# Nanobody variants against a Paenibacillus PRD domain-containing protein

A histidine, able to donate or accept hydrogen bonds, sits on a helix in this site of a PRD domain-containing protein from Paenibacillus. A second histidine, nonpolar patches and several charged residues surround it.

Target sequence: MDRIERILHDIPAKTKADPDELEELRPMLHCLLAGSERIGLPLTDDRLLVIAIHLLGFARRRKQEESLPELEESMLDEVSPELAKLSRCTLRSYGELAEKAIDDAEVFYLTVHFEAARNQ

Starting nanobody: QVQLVESGGGLVQAGGSLRLSCAASGRNLKFMVSGWYRQAPGKQRELVAAITNDGSTDYGDFVKGRFTISRGNAKNTVYLQMNSLSVEDTAVYYCAATLDPVDDPLMYLESYYVYWGQGTQVTVSS

Predicted complex (target, then binder):
């Protein structure tokens, strides 16, 4: 079983993710793994699982037209532009329509997980 | 950047109580999910309690109603009130937090928490 299939299999049953939702995650997981490899960011399976569950939440928020909390001043300055770019590329791959609708809060909160991975 | 500093640990007799505090700086804990983990000698680190940004709480099964997590927004501090302590509660207790506002089953995953304190020792004597 390849790494992405293993991660999707490990998503907790409590999330009630259905097969269509798991298919929505694949492009984002492929994009972030390719991008993390290019920049030398190691991602453990535990970290990737947390990110996958976060991305499930992102896809659900998009469908429900919900938003994450608005960023406080200076929050964007606390994350690396390189990791924020990885986040933008990852979220942009959702449904191929995501670029125009990605707000800075979605970028920031995903980037926090990439920052945690870099500090491991 | 978020820094977490634990206090309130120490030596206590079985049946006694302690209140742990975790003071945060850099960000307001009311916008974060925060909690307590513990690690006893020879054991894996385990979730004790978590509190979400909207105030919902969850506890490890071993807590059995003995511990209570709360947040003091005025002091930017999260607390763990520990009652009816037993020798099996002896451990290093760690404060942990994350900016991710999702409060689904992520709270039990150690990797969900991205900021950690250095820990405070709790020792329960018989």
């Amino acid at each position: 079983m390849d790494r992405i299939e293993r991660i999707l299999h490990d998503i907790p049953a409590k999330t009630k993710a259905d097969p269509d939702e798991l298919e929505e995650l694949r492009p984002m997981l492929h994009c972030l793994l390719a991008g993390s490899e290019r920049i030398g960011l190691p991602l453990t399976d535990d970290r990737l699982l947390v990110i996958a569950i976060h991305l499930l939440g992102f896809a659900r928020r998009r469908k429900q037209e919900e938003s994450l909390p608005e960023l406080e001043e200076s929050m964007l300055d606390e994350v690396s532009p390189e990791l924020a770019k990885l986040s933008r590329c990852t979220l942009r791959s959702y449904g191929e329509l995501a670029e125009k609708a990605i707000d800075d809060a979605e970028v920031f909160y995903l980037t926090v997980h990439f920052e945690a991975a870099r500090n491991q | 950047q978020v820094q977490l500093v634990e206090s309130g640990g120490g030596l206590v007799q079985a049946g006694g109580s302690l209140r742990l505090s975790c003071a945060a700086s850099g960000r307001n804990l009311k916008f974060m999910v925060s909690g307590w983990y513990r690690q006893a000698p020879g054991k894996q680190r385990e979730l004790v309690a978590a509190i979400t940004n909207d105030g919902s709480t969850d506890y490890g099964d071993f807590v059995k109603g003995r511990f209570t997590i709360s947040r003091g927004n005025a002091k930017n501090t999260v607390y763990l009130q520990m009652n009816s302590l037993s020798v099996e509660d002896t451990a290093v207790y760690y404060c942990a937090a994350t900016l991710d506002p999702v409060d689904d089953p992520l709270m039990y995953l150690e990797s969900y928490y991205v900021y950690w304190g250095q820990g405070t020792q709790v020792t329960v004597s018989s």

Numbering is sequential along each chain and follows no antibody scheme. All structures and binding outcomes here are computer predictions, not measurements. Mutations are in the binder, and each variant is compared with the parent, the best design up to that point.

## CDR3 at the histidines and neighbouring helix surface

The first variant changes phenylalanine 31 to lysine in CDR1 and aspartate 100 to histidine in CDR3. Phe31 grazes target Glu72, while Asp100 hydrogen-bonds to target His54 and His113. Predicted binding is weaker, and the variant has no reliable placement. Losing a carboxylate suited to both histidines is a plausible cause.

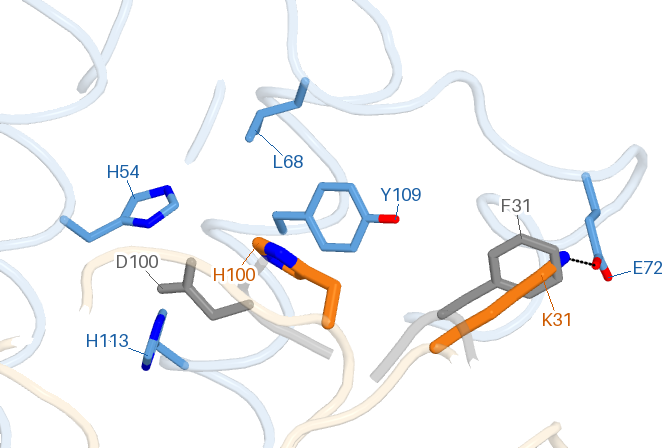
Aspartate 100 to histidine and phenylalanine 31 to lysine near target His54, Glu72 and His113, with old side chains gray, new ones orange and target residues blue. Throughout, dashed lines are the polar contacts of just the one model drawn; some don't hold up in repeat predictions, and the text doesn't count them.

Next come serine 34 to methionine and leucine 109 to methionine. Ser34 has no stable target contact, and Leu109 rests on target Val50. Predicted binding is much stronger, and both mutations are carried forward. Met109 reaches target Leu49, Val50 and Ile53, suggesting that a flexible nonpolar chain fits this helix well. Met34 makes no stable contact, though it may contribute indirectly.

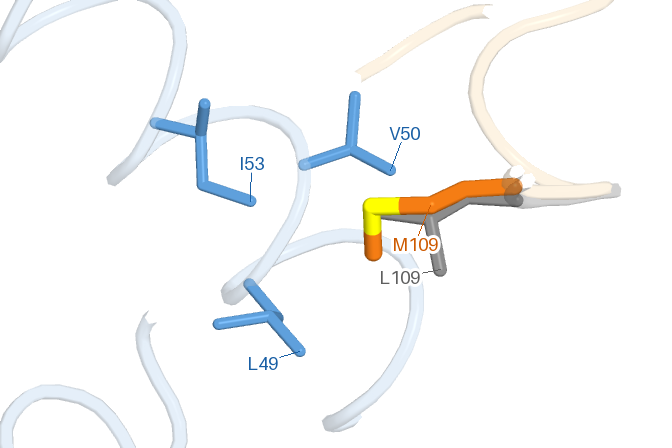
Leucine 109 to methionine beside target Leu49, Val50 and Ile53.

Asparagine 53 to aspartate, methionine 107 to valine and tyrosine 112 to valine follow. Of the old residues, only Tyr112 meets the target, lightly, at Val50 and His113. With stronger predicted binding, this variant becomes the parent. Binder Val112 only brushes Val50, but the nanobody shifts: its Arg27 gains a salt bridge to target Glu72 and a hydrogen bond to the Glu73 backbone, and its Gln1 backbone bonds to target Glu78. The benefit seems indirect and cannot be assigned to one mutation.

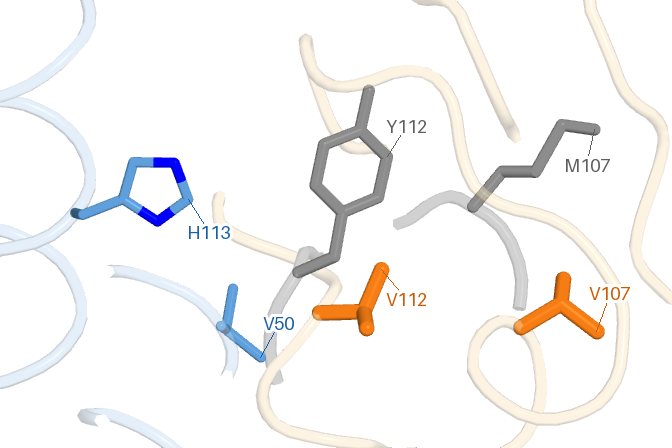
Tyrosine 112 to valine and methionine 107 to valine, with target Val50 and His113.

Another variant combines aspartate 104 to proline, tyrosine 108 to histidine and serine 111 to glutamate. The Asp104 backbone bonds to target Lys14, Tyr108 has no lasting contact, and Ser111 lies against target Asp46 and Arg47. Predicted binding is essentially unchanged, so the parent stays. Pro104 loses the Lys14 bond, while Glu111 adds contact with target Val50 but approaches the like-charged Asp46. Gains and losses may cancel.

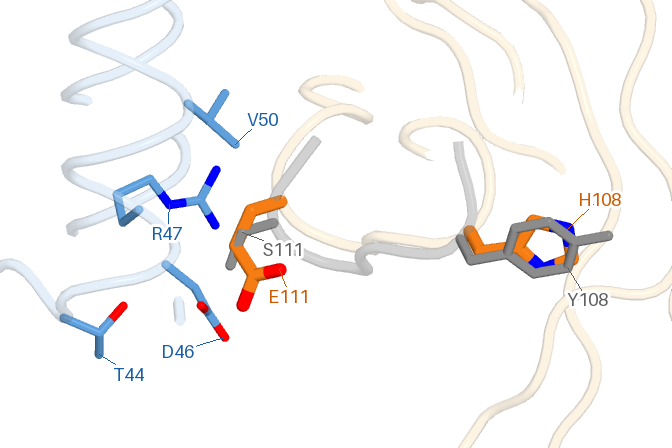
Serine 111 to glutamate and tyrosine 108 to histidine, with target Asp46, Arg47 and Val50.

Aspartate 100 to histidine is then paired with tyrosine 115 to glycine. Asp100 bonds to both target histidines, and Tyr115 lies on target Val112. Predicted binding is much weaker, with no dependable bound arrangement. The variant gives up both a carboxylate and an aromatic ring, and either loss could be responsible.

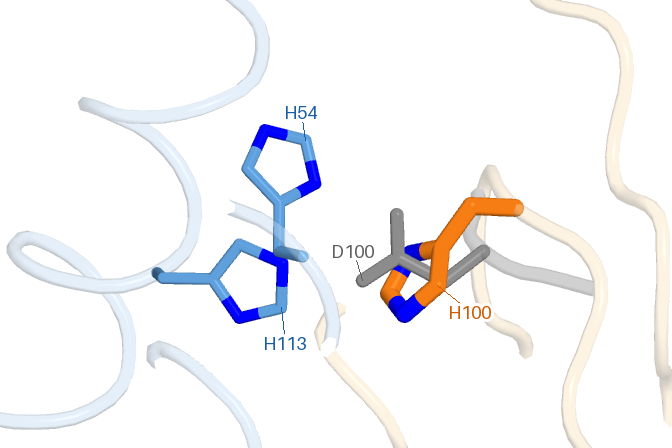
Aspartate 100 to histidine, overlaid on the parent's pose beside target His54 and His113.

## The later part of CDR3

Leucine 106 to tyrosine, methionine 109 to proline and tyrosine 115 to phenylalanine come together. Leu106 contacts target Pro12 and Ile53, Met109 now contacts target Asp46 and Leu49, and Tyr115 contacts target Val112. The result is much weaker predicted binding. Tyr106 only grazes target Lys14, Pro109 meets Val50, and Phe115 has no stable partner. Binder Asp104 and Ser111 also lose contacts, so proline's rigidity or tyrosine's bulk may distort the loop.

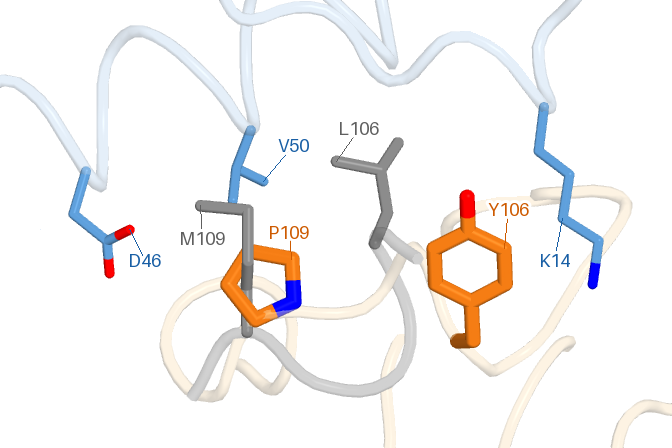
Leucine 106 to tyrosine and methionine 109 to proline near target Lys14, Asp46 and Val50, with the parent overlaid on the variant's pose.

Tyrosine 113 to lysine and tyrosine 115 to arginine replace rings that respectively brush target Arg47 and rest on target Val112. Predicted binding is far weaker, and no convincing complex forms in the model. Positive side chains probably suit neither the positive Arg47 nor the nonpolar valine.

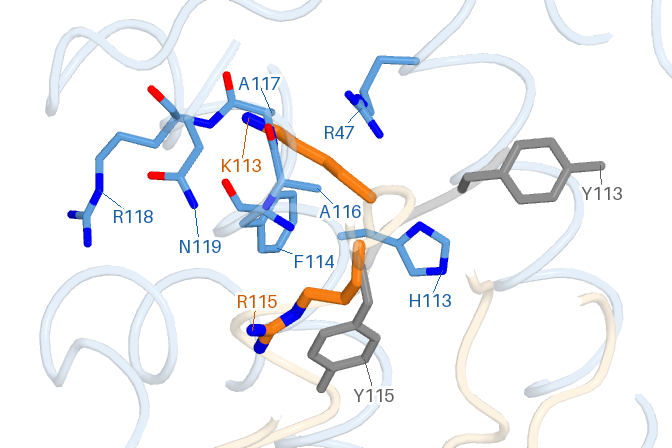
Tyrosine 113 to lysine and tyrosine 115 to arginine, overlaid on the parent's pose near target Arg47, His113, Ala116 and Arg118.

## CDR1 at the acidic patch, with CDR3 positions

The next variant changes arginine 27 to asparagine and valine 112 to asparagine. Arg27 forms salt bridges with target Glu72 and Glu78 and lies along Met75, whereas binder Val112 scarcely reaches target Val50. Predicted binding is weaker. Asn112 sits against Val50, but Asn27 keeps only a faint contact with Glu72, probably because a short, neutral side chain cannot replace the two salt bridges.

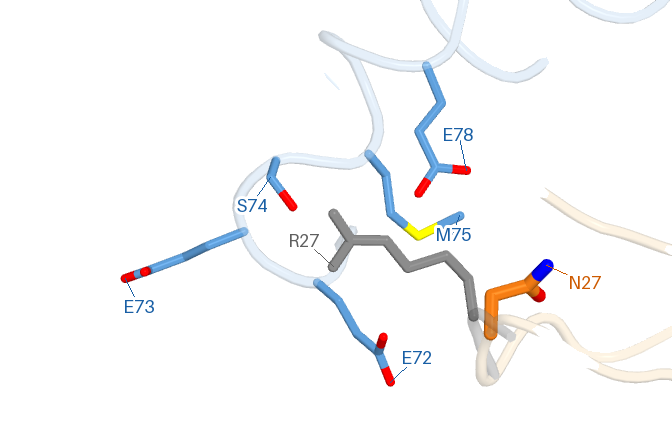
Arginine 27 to asparagine beside target Glu72, Met75 and Glu78.

Asparagine 28 to aspartate accompanies valine 114 to tyrosine. The Asn28 backbone bonds to target Glu72, and Val114 nestles among target Val112, His113 and Ala116. Here predicted binding is much weaker, and the nanobody sits differently. Asp28 loses the bond, and Tyr114 merely skims His113. Repulsion from Glu72 and crowding by the larger ring are both plausible.

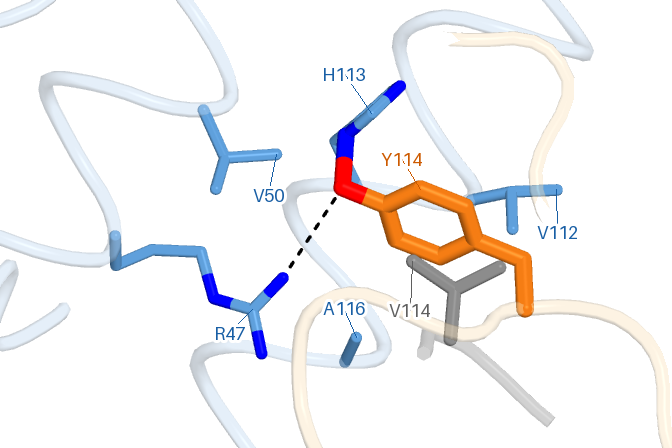
Valine 114 to tyrosine, with target Val112, His113 and Ala116.

Arginine 27 to glutamine and serine 111 to isoleucine alter, respectively, the partner of target Glu72 and Glu78 and the partner of target Asp46 and Arg47. Much weaker predicted binding follows, and the binder's position is uncertain. Since position 111 accepts glutamate in an earlier combination, the lost arginine charge is the likelier cause, although branched isoleucine may also fit poorly.

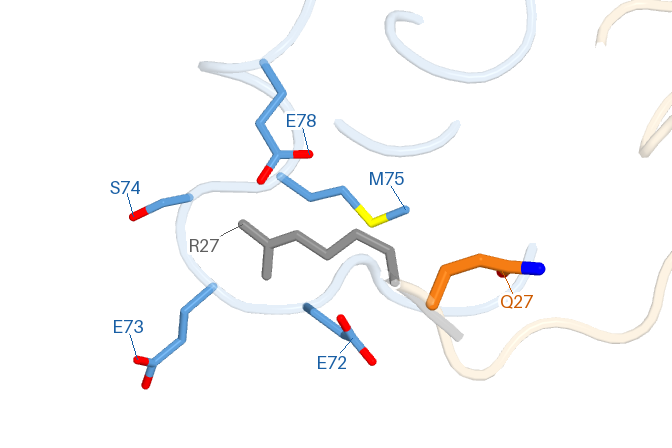
Arginine 27 to glutamine, overlaid on the parent's pose near target Glu72, Met75 and Glu78.

A further variant carries arginine 27 to histidine, asparagine 28 to histidine and aspartate 100 to asparagine. In the parent, Arg27 and Asn28 engage the target's acidic patch, and Asp100 engages its histidines. Predicted binding is far weaker, even though many hydrogen bonds persist: His27 bonds to Glu72 and Glu78, the His28 backbone to Glu72, and Asn100 to His54 and His113. This suggests that charge at position 27, position 100 or both matters beyond hydrogen bonding alone.

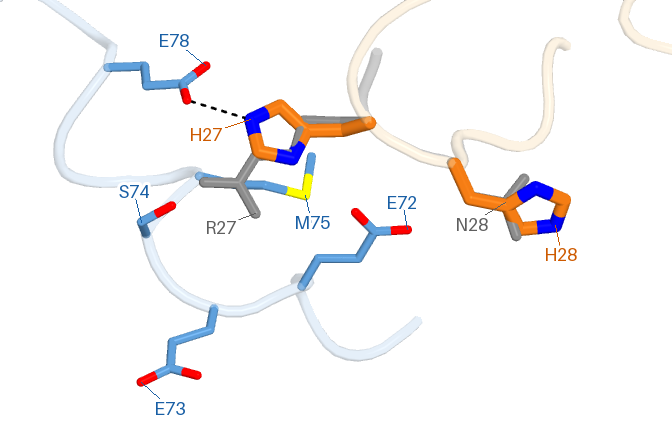
Arginine 27 to histidine and asparagine 28 to histidine beside target Glu72, Met75 and Glu78.

## CDR3 at the aromatic patch and histidines

Leucine 99 to tryptophan is combined with valine 112 to phenylalanine. Leu99 leans on target Tyr109, and binder Val112 brushes target Val50. Predicted binding is much weaker. Yet Trp99 spreads over target Phe108, Tyr109 and Val112, Phe112 still brushes Val50, and binder Asp104 trades its backbone bond to target Lys14 for a salt bridge. These contacts do not explain the decline.

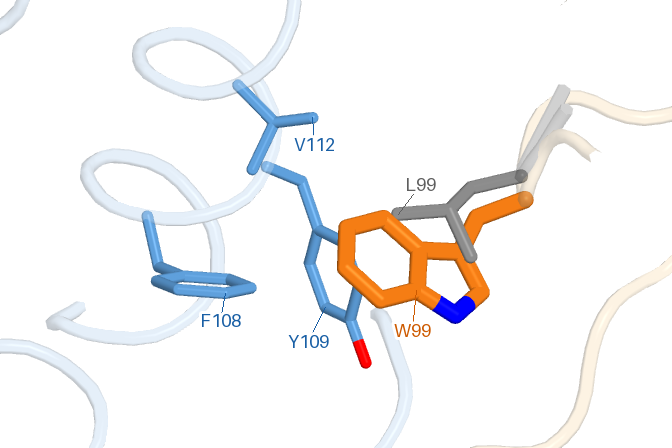
Leucine 99 to tryptophan beside target Phe108, Tyr109 and Val112.

Aspartate 100 to arginine and tyrosine 115 to isoleucine again change the residues facing the target's histidines and its Val112. This pair gives far weaker predicted binding and no trustworthy pose. A long, positive arginine is probably a poor substitute for a compact carboxylate, and isoleucine may not reproduce the tyrosine's contact.

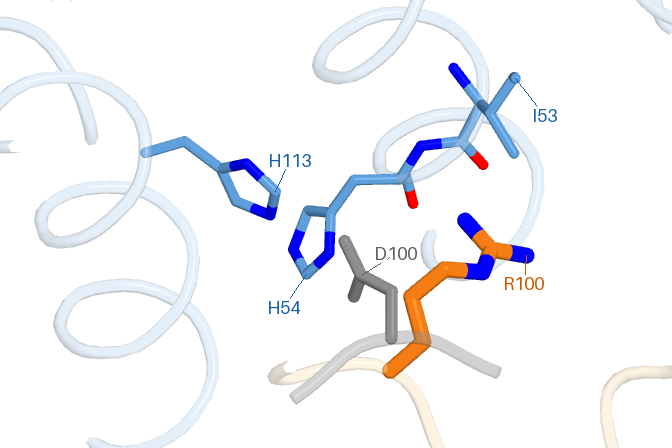
Aspartate 100 to arginine, overlaid on the parent's pose near target Ile53, His54 and His113.

## The acidic patch and the helix contacts

Arginine 27 to histidine returns, with tyrosine 113 to glutamate and valine 114 to glycine. Arg27 bridges target Glu72 and Glu78, Tyr113 grazes target Arg47, and Val114 contacts target Val112, His113 and Ala116. Predicted binding is much weaker, and the nanobody cannot be placed with confidence. Lost salt bridges and a gap left by glycine may both contribute.

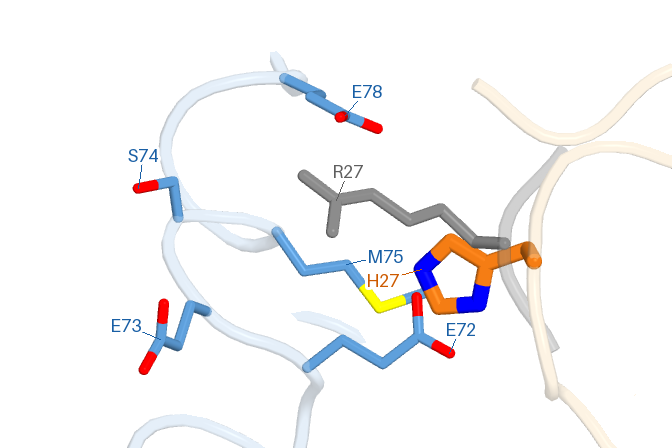
Arginine 27 to histidine, overlaid on the parent's pose beside target Glu72, Met75 and Glu78.

Arginine 27 to glycine is joined by methionine 109 to glutamine and valine 112 to alanine. On the target, the old residues respectively meet the acidic patch, Asp46 and Leu49, and, faintly, Val50. Predicted binding is far weaker, and the pose shifts. Gly27 has no stable contact, Gln109 moves to target Pro12, and Ala112 rests on Val50. Binder Gln1, Asn28 and Leu29 also lose contacts, suggesting that the CDR1 side of the interface loosens.

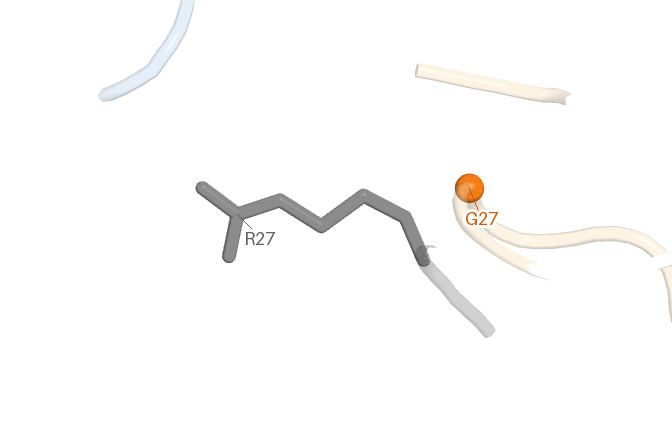
Arginine 27 to glycine, with the parent overlaid on the variant's pose.

## The whole interface

The best design is the third variant, whose predicted binding is much stronger than that of the start and whose interface is modelled with confidence. It carries serine 34 to methionine, asparagine 53 to aspartate, methionine 107 to valine, leucine 109 to methionine and tyrosine 112 to valine.

Final nanobody: QVQLVESGGGLVQAGGSLRLSCAASGRNLKFMVMGWYRQAPGKQRELVAAITDDGSTDYGDFVKGRFTISRGNAKNTVYLQMNSLSVEDTAVYYCAATLDPVDDPLVYMESVYVYWGQGTQVTVSS

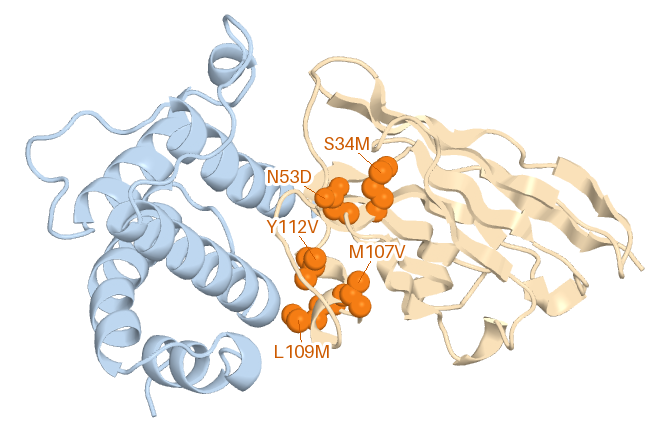
The final complex, with the target pale blue, the binder pale orange and side chains that differ from the start as orange spheres.

Because every variant combines mutations, preferences at single positions are inferences. The predictions favor two charged anchors on the binder: arginine at 27 for target Glu72 and Glu78, and aspartate at 100 for target His54 and His113. Around them, they favor moderately sized nonpolar side chains: Leu99 against target Tyr109, Leu106 against Pro12 and Ile53, Met109 against Leu49, and Val114 against Val112, His113 and Ala116. Tyrosine is preferred at binder position 115, over target Val112.

The changes to avoid are those found in variants with weaker predicted binding: neutralizing or reversing an anchor's charge, adding a negative charge beside target Glu72, placing large rings at binder positions 99, 106 or 114, putting proline or glutamine at 109, and reducing 114 or 115 to glycine.